User: The target is TsaE, a tRNA threonylcarbamoyladenosine biosynthesis protein from Sulfurovum: MQTKITVSLQNISSVAKKLKELLPQNCIIFLNGTLASGKTTLTKAIVKEFGNLDSVTSPTFSLQNIYGNNIFHYDLYRVGFDEIMDLGLYEEFDKNGWHIVEWANPKLKTFLESAGYNTFNISINILDLNSREYILGA

The starting minibinder is: DDDDDDDDDEERLFERIIRLVERYREGRINSPAEFLELAADFLEIFREIVRNGGSRGVRSLIRMAIAYFFLMARRFLRRLAQ

A model of the two together, with the target as the first chain:
Amino acid sequence: MQTKITVSLQNISSVAKKLKELLPQNCIIFLNGTLASGKTTLTKAIVKEFGNLDSVTSPTFSLQNIYGNNIFHYDLYRVGFDEIMDLGLYEEFDKNGWHIVEWANPKLKTFLESAGYNTFNISINILDLNSREYILGA
Amino acid sequence: DDDDDDDDDEERLFERIIRLVERYREGRINSPAEFLELAADFLEIFREIVRNGGSRGVRSLIRMAIAYFFLMARRFLRRLAQ
């Protein structure tokens, strides 16, 4: 079952609020979308909805940023599945909180799903310059 | 020498690892004897990977199998400590 939310980017906080209502306290959220679709912008809205004032940028180089004690933010664009396994990064998903993953590899998705984590996909579609469609798939 | 067969074998072995993990998912290993059965099943998967996987695919599948075994073992040990 899919939940679709269409908003202007000015109202992205409503998406973050809805996600906080719908998703469990511990989960993995895969953000799917093209470059510049707003994956990091949505992550920023989520971090703010949890009451965290930290600066949010995509962790392209460091692979992971942590906001507060409960939001783990990943950018996996530059790494393959083998490197993720070699680095032991998959171990981080046992930590309590929301794991927000940009650019997840399909093998990584299957690995995490089969390991029993609560995984959710959010697709971000550009409708026009100022609006986005967010699709939460179950 | 058939590169297409290597890709099919890798995906089939990947799926076998997934099915093994799903059978032994956390909460299904209740004793040291059952944990040893898990270890034996993973050993058989390692043997199959080496026998049937191409050299390029072998490292990736072994990494994945080791990661799953580590996670399942750690979860079992946490249960014993409770």
């Amino acid at each position: 079952m899919q939940t679709k939310i269409t908003v202007s980017l000015q109202n992205i906080s409503s998406v973050a609020k809805k996600l906080k209502e719908l998703l469990p306290q511990n989960c993995i959220i895969f953000l799917n979308g093209t470059l510049a679709s707003g994956k990091t912008t949505l992550t920023k809205a989520i971090v703010k909805e949890f009451g965290n004032l930290d600066s949010v940028t995509s962790p392209t180089f460091s692979l992971q940023n942590i906001y507060g004690n409960n939001i783990f933010h990943y950018d996996l664009y530059r790494v393959g599945f083998d490197e993720i396994m070699d680095l032991g990064l998959y171990e981080e998903f046992d930590k309590n909180g929301w794991h927000i993953v940009e650019w997840a590899n399909p093998k990584l998705k299957t690995f995490l799903e089969s390991a029993g984590y609560n995984t959710f996909n959010i697709s971000i579609n550009i409708l026009d310059l100022n609006s986005r469609e967010y699709i939460l798939g179950a | 020498d058939d590169d297409d067969d290597d890709d099919d074998d890798e995906e089939r072995l990947f799926e076998r690892i997934i099915r093994l993990v799903e059978r032994y998912r956390e909460g299904r290993i209740n004793s040291p004897a059952e944990f040893l059965e898990l270890a034996a099943d993973f050993l058989e998967i390692f043997r199959e990977i080496v026998r049937n996987g191409g050299s390029r695919g072998v490292r990736s599948l072994i990494r994945m199998a080791i990661a799953y075994f580590f996670l399942m073992a750690r979860r079992f040990l946490r249960r014993l400590a409770q």

Where do they meet?

Expert: Binder helices 1 and 3 cover a mostly helical site. The target offers a hydrophobic patch (Phe81, Met85, Tyr90, Phe111), acidic residues (Asp82, Asp86, Glu91, Asp94) and a helix end around Ser114 and Ala115. Here, residues numbered 81 or higher are the target's, and lower ones the binder's. Every structure and outcome is a computed prediction, not a laboratory measurement. Each step is compared with the parent, the best design so far.

User: On helix 1, Arg25 hydrogen-bonds to the Ser114 backbone. On helix 3, Ser60 hydrogen-bonds to Asp82 and Met64 rests on Phe81 and Phe111. What about Arg25 to Thr, Ser60 to Arg and Met64 to Trp?

Expert: The predicted effect is strongly negative, and no reliable pose emerges. Two larger side chains may crowd the area around Phe81, though their effects cannot be separated.

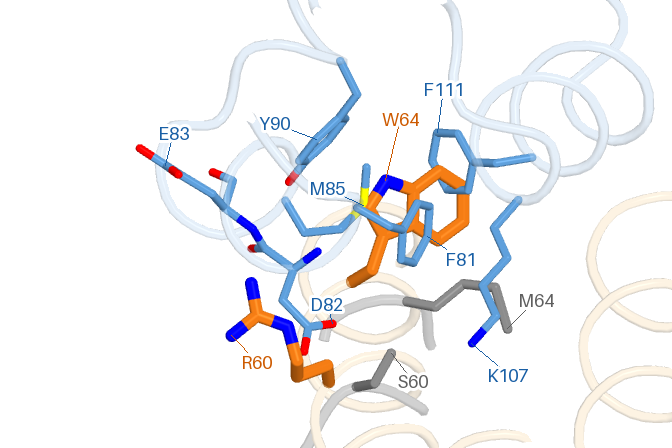
Ser60 to Arg and Met64 to Trp near target Phe81, Asp82 and Phe111, with old side chains gray, new ones orange and target residues blue. Each close-up shows one of several predicted models, with close polar atoms joined by dashes; the text goes by what most predictions agree on, which may be fewer bonds.

User: And Ser60 to Asn alone, at that Asp82 contact?

Expert: It is predicted to impair binding severely, leaving the pose uncertain. Asparagine can also donate hydrogen bonds, so serine's small size or hydroxyl geometry probably matters.

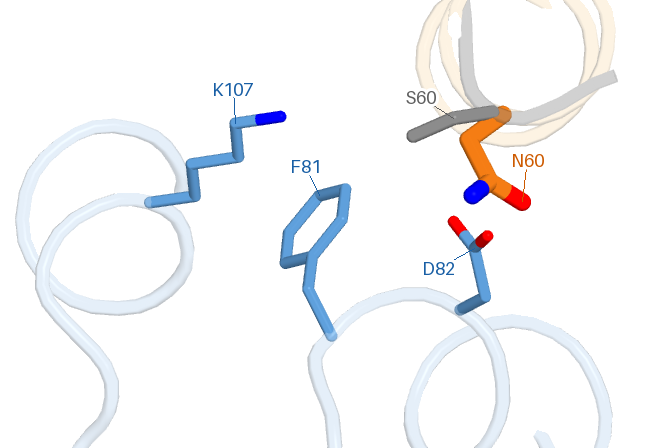
Ser60 to Asn near target Phe81 and Asp82.

User: Glu10, on helix 1, has no steady partner, Arg25 touches Ser114 and Gly116, and helix 3's Arg75 and Arg78 pair with Asp94. What of Glu10 to Gln, Arg25 to Tyr, Arg75 to Glu and Arg78 to Gln?

Expert: The set is computed to be very unfavorable, with no dependable placement. Replacing two positive charges beside Asp94, one with an acid, plausibly turns attraction into repulsion.

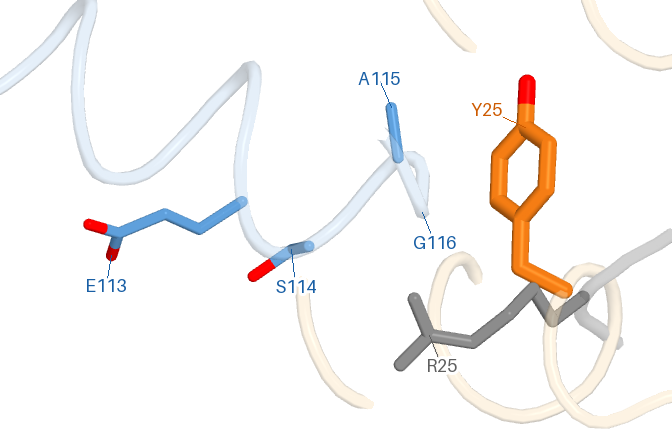
Arg25 to Tyr near target Ser114, Ala115 and Gly116.

User: How about Glu10 to Lys, Met64 to Ile and Phe70 to Lys? Met64 lies on the target's two phenylalanines, and Phe70, on helix 3, against Glu91.

Expert: Together they are predicted to impair binding. The pose is too uncertain for contacts to explain why.

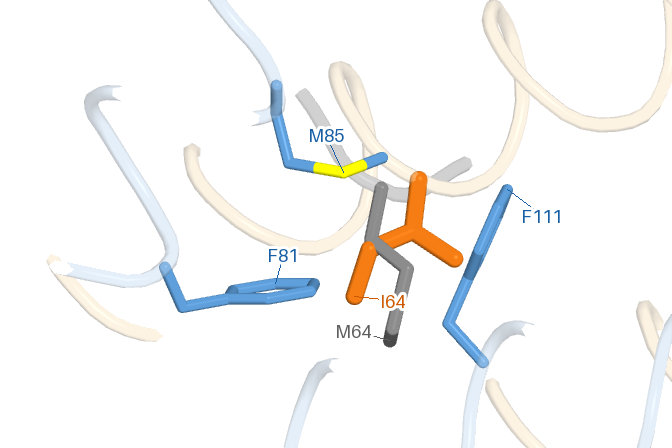
Met64 to Ile near target Phe81, Met85 and Phe111.

User: Glu22, on helix 1, only grazes Ser114. What does Glu22 to Arg do?

Expert: It is predicted to improve binding, and becomes the parent. Arg22 hydrogen-bonds to the Ser114 backbone and packs against Ala115, probably because arginine suits the exposed carbonyls at a helix's end. The binder shifts: Phe14 gains Phe81, Lys107 and Phe111, while Arg63 and Ala67 lose some packing.

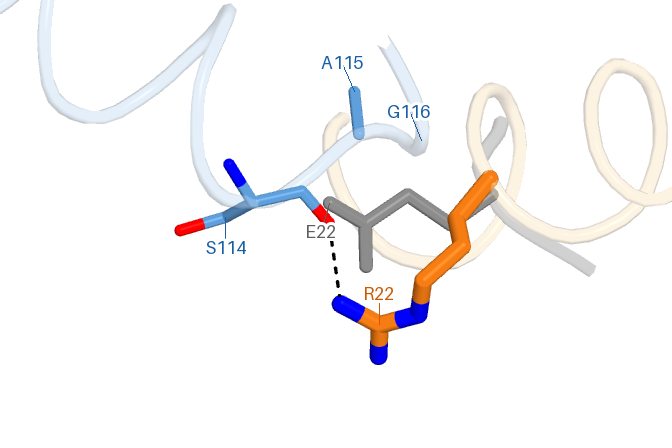
Glu22 to Arg near target Ser114 and Ala115.

User: Glu10 now pairs with Lys107, Phe14 has those new neighbors, and helix 3's Arg63 pairs with Asp86. What follows from Glu10 to His, Phe14 to Trp and Arg63 to Glu?

Expert: A large negative effect is predicted, without a trustworthy pose. Two salt bridges are probably forfeited, and Glu63 would face another acid.

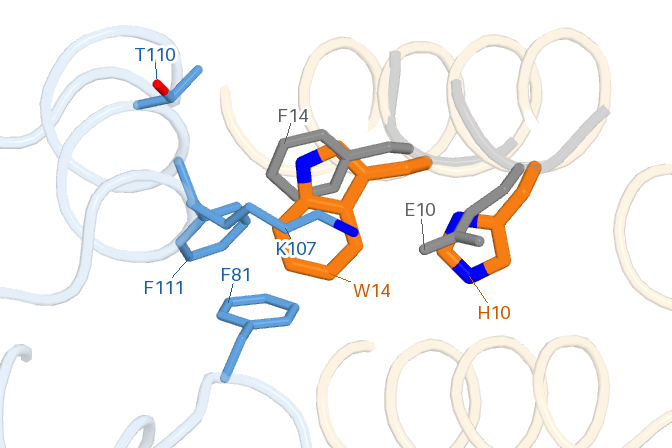
Phe14 to Trp and Glu10 to His near target Phe81, Lys107 and Phe111.

User: Consider Val21 to Ala on helix 1, with Met64 to Thr, Tyr68 to Phe and Leu71 to Ile on helix 3. Val21 touches Phe111 and Ala115, and Met64 touches Met85 and Phe111. Tyr68 contacts Tyr90, Phe111 and Tyr117, while Leu71 brushes Asp94.

Expert: This combination is computed to be favorable, and all four carry forward. In a shifted pose, Ala21 meets Ser114, while Thr64, Phe68 and Ile71 gather on Phe111, the latter two also reaching Ala115. Trimmer side chains may let the helices seat better, although no single substitution can take the credit.

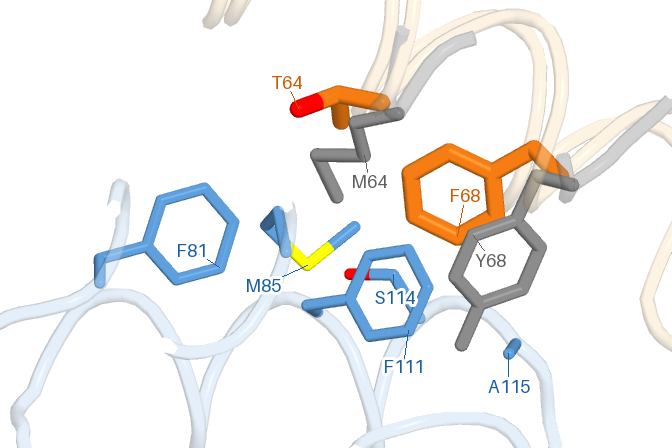
Tyr68 to Phe and Met64 to Thr near target Phe111, Ser114 and Ala115.

User: Now Glu10 sits near the like-charged Asp82, and Arg75 hydrogen-bonds to the Ala115 backbone. What about Glu10 to Leu with Arg75 to Pro?

Expert: The pair is predicted to impair binding greatly. Neither new residue holds a steady contact, and Ile71 leaves Phe111. Proline removes the arginine's hydrogen bond and likely distorts helix 3.

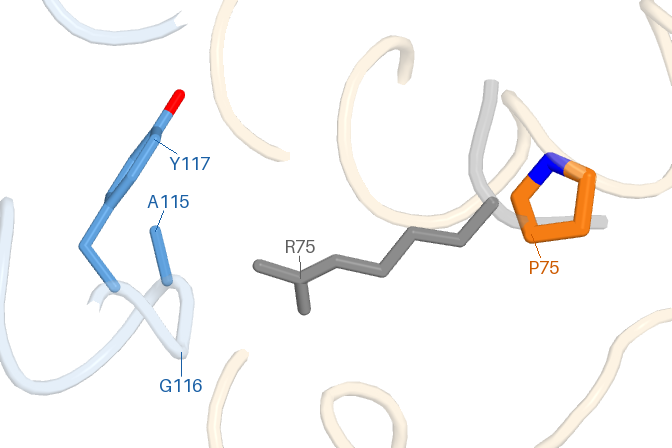
Arg75 to Pro near target Ala115 and Tyr117.

User: Phe14 packs against Phe81 and Lys107, Ala21 and Arg22 meet Ser114, and helix 3's Arg59 pairs with Asp86. How do Phe14 to Gln, Ala21 to Tyr, Arg22 to Thr and Arg59 to Tyr fare?

Expert: They are computed to be highly unfavorable, and the binder has no convincing position. Tyrosine may not fit alanine's space, and the other substitutions remove aromatic packing and two positive charges.

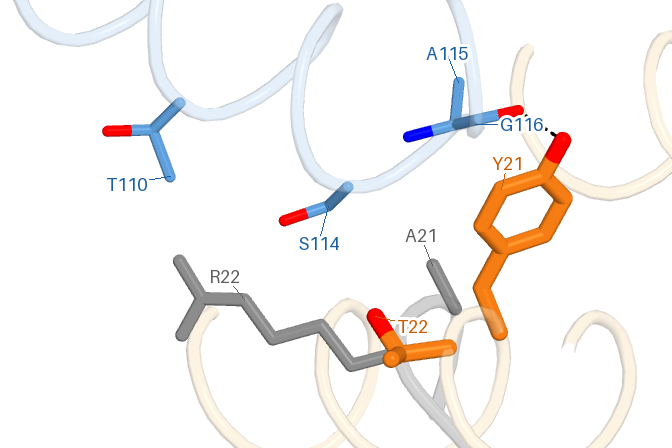
Ala21 to Tyr and Arg22 to Thr near target Ser114 and Ala115.

User: Ala67, within helix 3, lies against Tyr90 and Phe111. And Ala67 to Pro?

Expert: The predicted effect is sharply negative, with the pose unresolved. Proline lacks the backbone hydrogen a helix needs, so it probably bends this central binding segment.

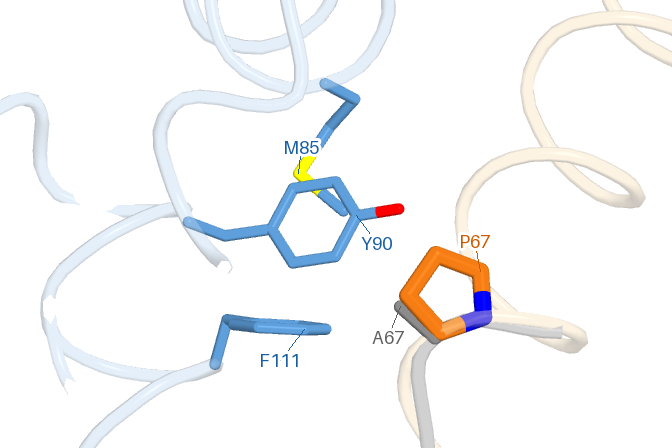
Ala67 to Pro near target Tyr90 and Phe111.

User: Arg25 currently hydrogen-bonds to the Glu113 backbone and touches Ser114 and Gly116, while its neighbor Glu26 has no steady contact. What about Arg25 to Ala with Glu26 to Arg?

Expert: The predicted effect is positive, making this the parent. Ala25 packs against Ala115, Arg26 finds no lasting partner, and Ile71 loses Tyr117. Arg25's hydrogen bond thus seems dispensable. A closer fit or a charge better suited to this acidic site could explain the gain.

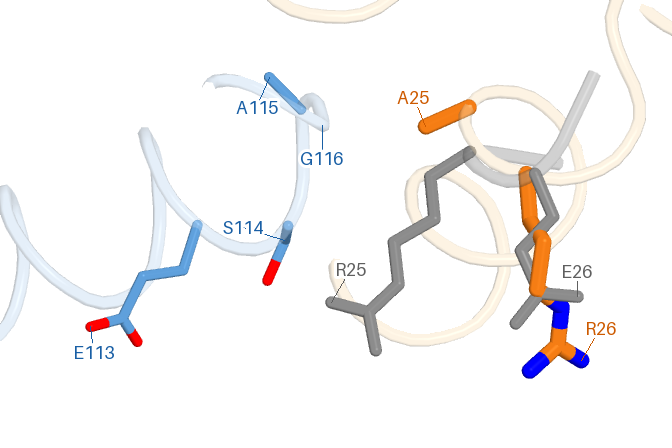
Arg25 to Ala and Glu26 to Arg near target Glu113 and Ala115.

User: Take Ile18 to Met, Ala25 to Leu, Ala67 to Ile and Phe70 to Lys. Helix 1's Ile18 touches Thr110 and Ser114, Ala25 touches Ala115, Ala67 touches Tyr90 and Phe111, and Phe70 touches Glu91.

Expert: These are predicted to impair binding substantially. Yet Met18 adds Phe111, Leu25 adds Gly116, Ile67 adds Met85, and Lys70 bonds with Tyr90 and Glu91. Ala21 loses Ser114, suggesting that extra bulk holds the binder off the surface despite the new contacts.

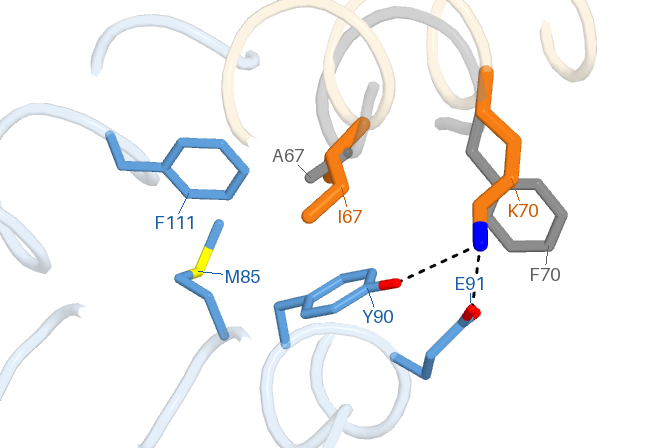
Ala67 to Ile and Phe70 to Lys near target Met85, Tyr90 and Glu91.

User: Arg22 hydrogen-bonds to Ser114, and Phe46, on helix 2, has no steady target contact. What happens with Arg22 to Gln and Phe46 to Glu?

Expert: The change is computed to be unfavorable. Gln22 keeps a hydrogen bond to Ser114, but the Ala21 contact and Arg63's salt bridge with Asp86 disappear. The more negative charge may be responsible, or losing Phe46 may loosen the binder's fold.

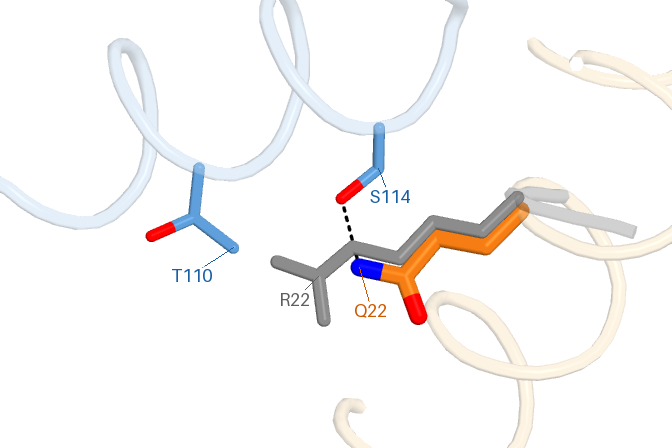
Arg22 to Gln near target Thr110 and Ser114.

User: What about Ile18 to Ala, Glu44 to Arg and Phe70 to Arg? Ile18 rests on Thr110 and Ser114, helix 2's Glu44 has no steady partner, and Phe70 lies against Glu91.

Expert: The trio is predicted to improve binding and forms the new parent. Arg70 makes a salt bridge with Glu91, as does Arg74. Ala18 hardly reaches the target and Arg44 stays unpaired, but Phe14 gains Thr110 and Arg22 adds a backbone hydrogen bond with Ser114. Better charge matching and a closer helix 1 may both contribute.

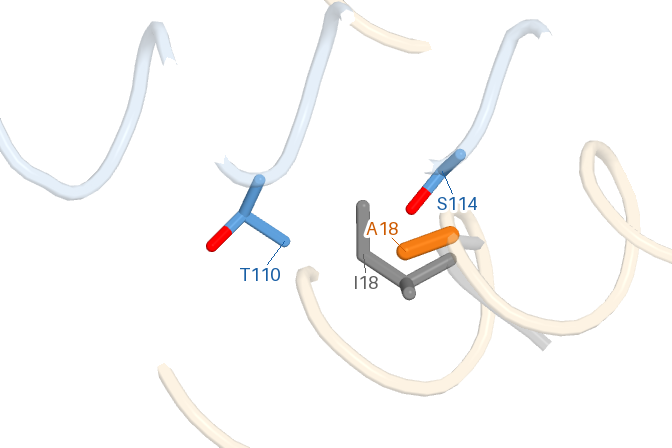
Ile18 to Ala near target Thr110 and Ser114.

User: Neither Asp3 on helix 1 nor Phe69 on helix 3 steadily touches the target. And Asp3 to Glu with Phe69 to Val?

Expert: The predicted effect is neutral, so the parent stays. Both new residues also lack steady contacts, which probably explains the tolerance.

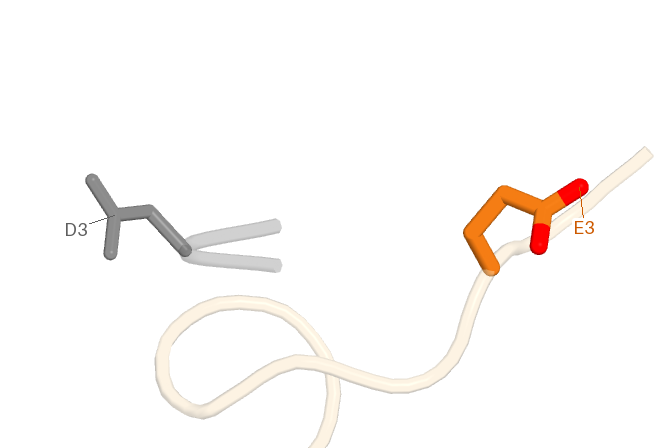
Asp3 to Glu, with no target residue close enough to show.

User: What does Ala67 to Ile do by itself, against Tyr90 and Phe111?

Expert: It is computed to be unfavorable. Ile67 additionally reaches Met85, but Thr64 loses Phe111, and the salt bridges from Arg74 to Glu91 and Arg78 to Asp94 vanish. The branched side chain seems to wedge helix 3 away.

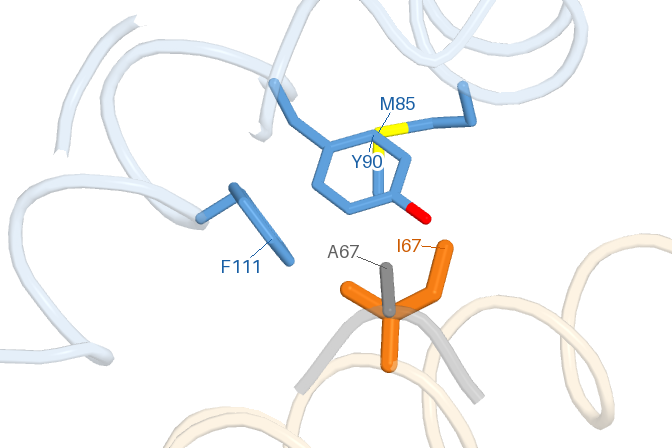
Ala67 to Ile near target Met85, Tyr90 and Phe111.

User: Glu10 pairs with Lys107, Ile71 packs on Tyr90 and Phe111, Arg74 pairs with Glu91 and Asp94, and Arg78 with Asp94. What of Glu10 to Lys, Ile71 to Glu, Arg74 to Ala and Arg78 to Asn?

Expert: The predicted effect is heavily negative, and no credible pose remains. The set likely strips away salt bridges while pressing an acid against the hydrophobic patch.

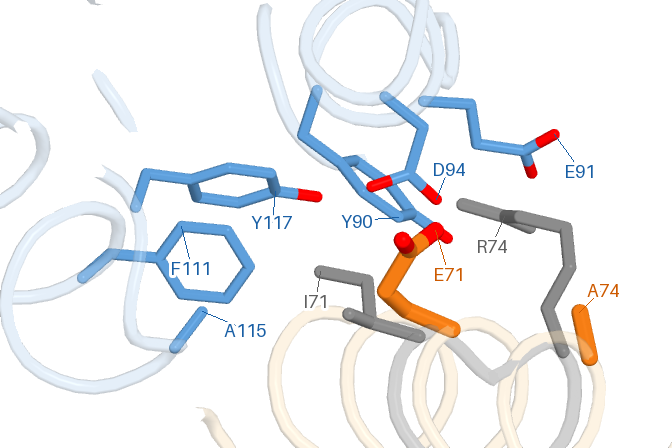
Ile71 to Glu and Arg74 to Ala near target Tyr90, Glu91, Asp94 and Phe111.

User: Which design is best overall?

Expert: The parent that gained Ala18, Arg44 and Arg70, which is predicted to bind far better than the start, with a confidently modelled interface: DDDDDDDDDEERLFERIARLARRYARGRINSPAEFLELAADFLRIFREIVRNGGSRGVRSLIRTAIAFFRIMARRFLRRLAQ

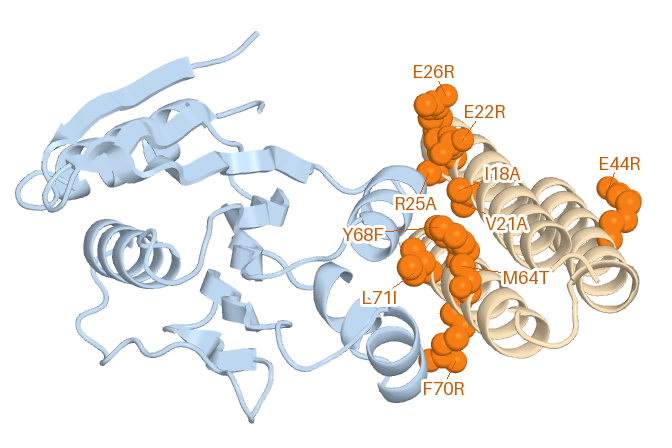
The final complex, with the target pale blue, the binder pale orange and side chains differing from the start as orange spheres.

User: So what does this target want from a binder?

Expert: The predictions favor a compact, mostly nonpolar center with arginines alongside. Thr64, Ala67, Phe68 and Ile71 cover the target's Phe111, while Phe14 packs against Phe81. Alanines at 18, 21 and 25 suit the stretch from Thr110 to Ala115, where Arg22 and Arg75 supply hydrogen bonds.

Among the target's acids, Asp82 takes the small hydroxyl of Ser60, Asp86 takes Arg59 and Arg63, Glu91 takes Arg70 and Arg74, and Asp94 takes Arg74 and Arg78. Binder Glu10 complements Lys107.

Single substitutions support Arg22, Ser60 and Ala67 most directly; the other preferences rest on grouped changes and contacts. The predictions argue against proline in helix 3, acids facing the target's acids or hydrophobic patch, and added bulk at 60 or 67, even when it makes new contacts.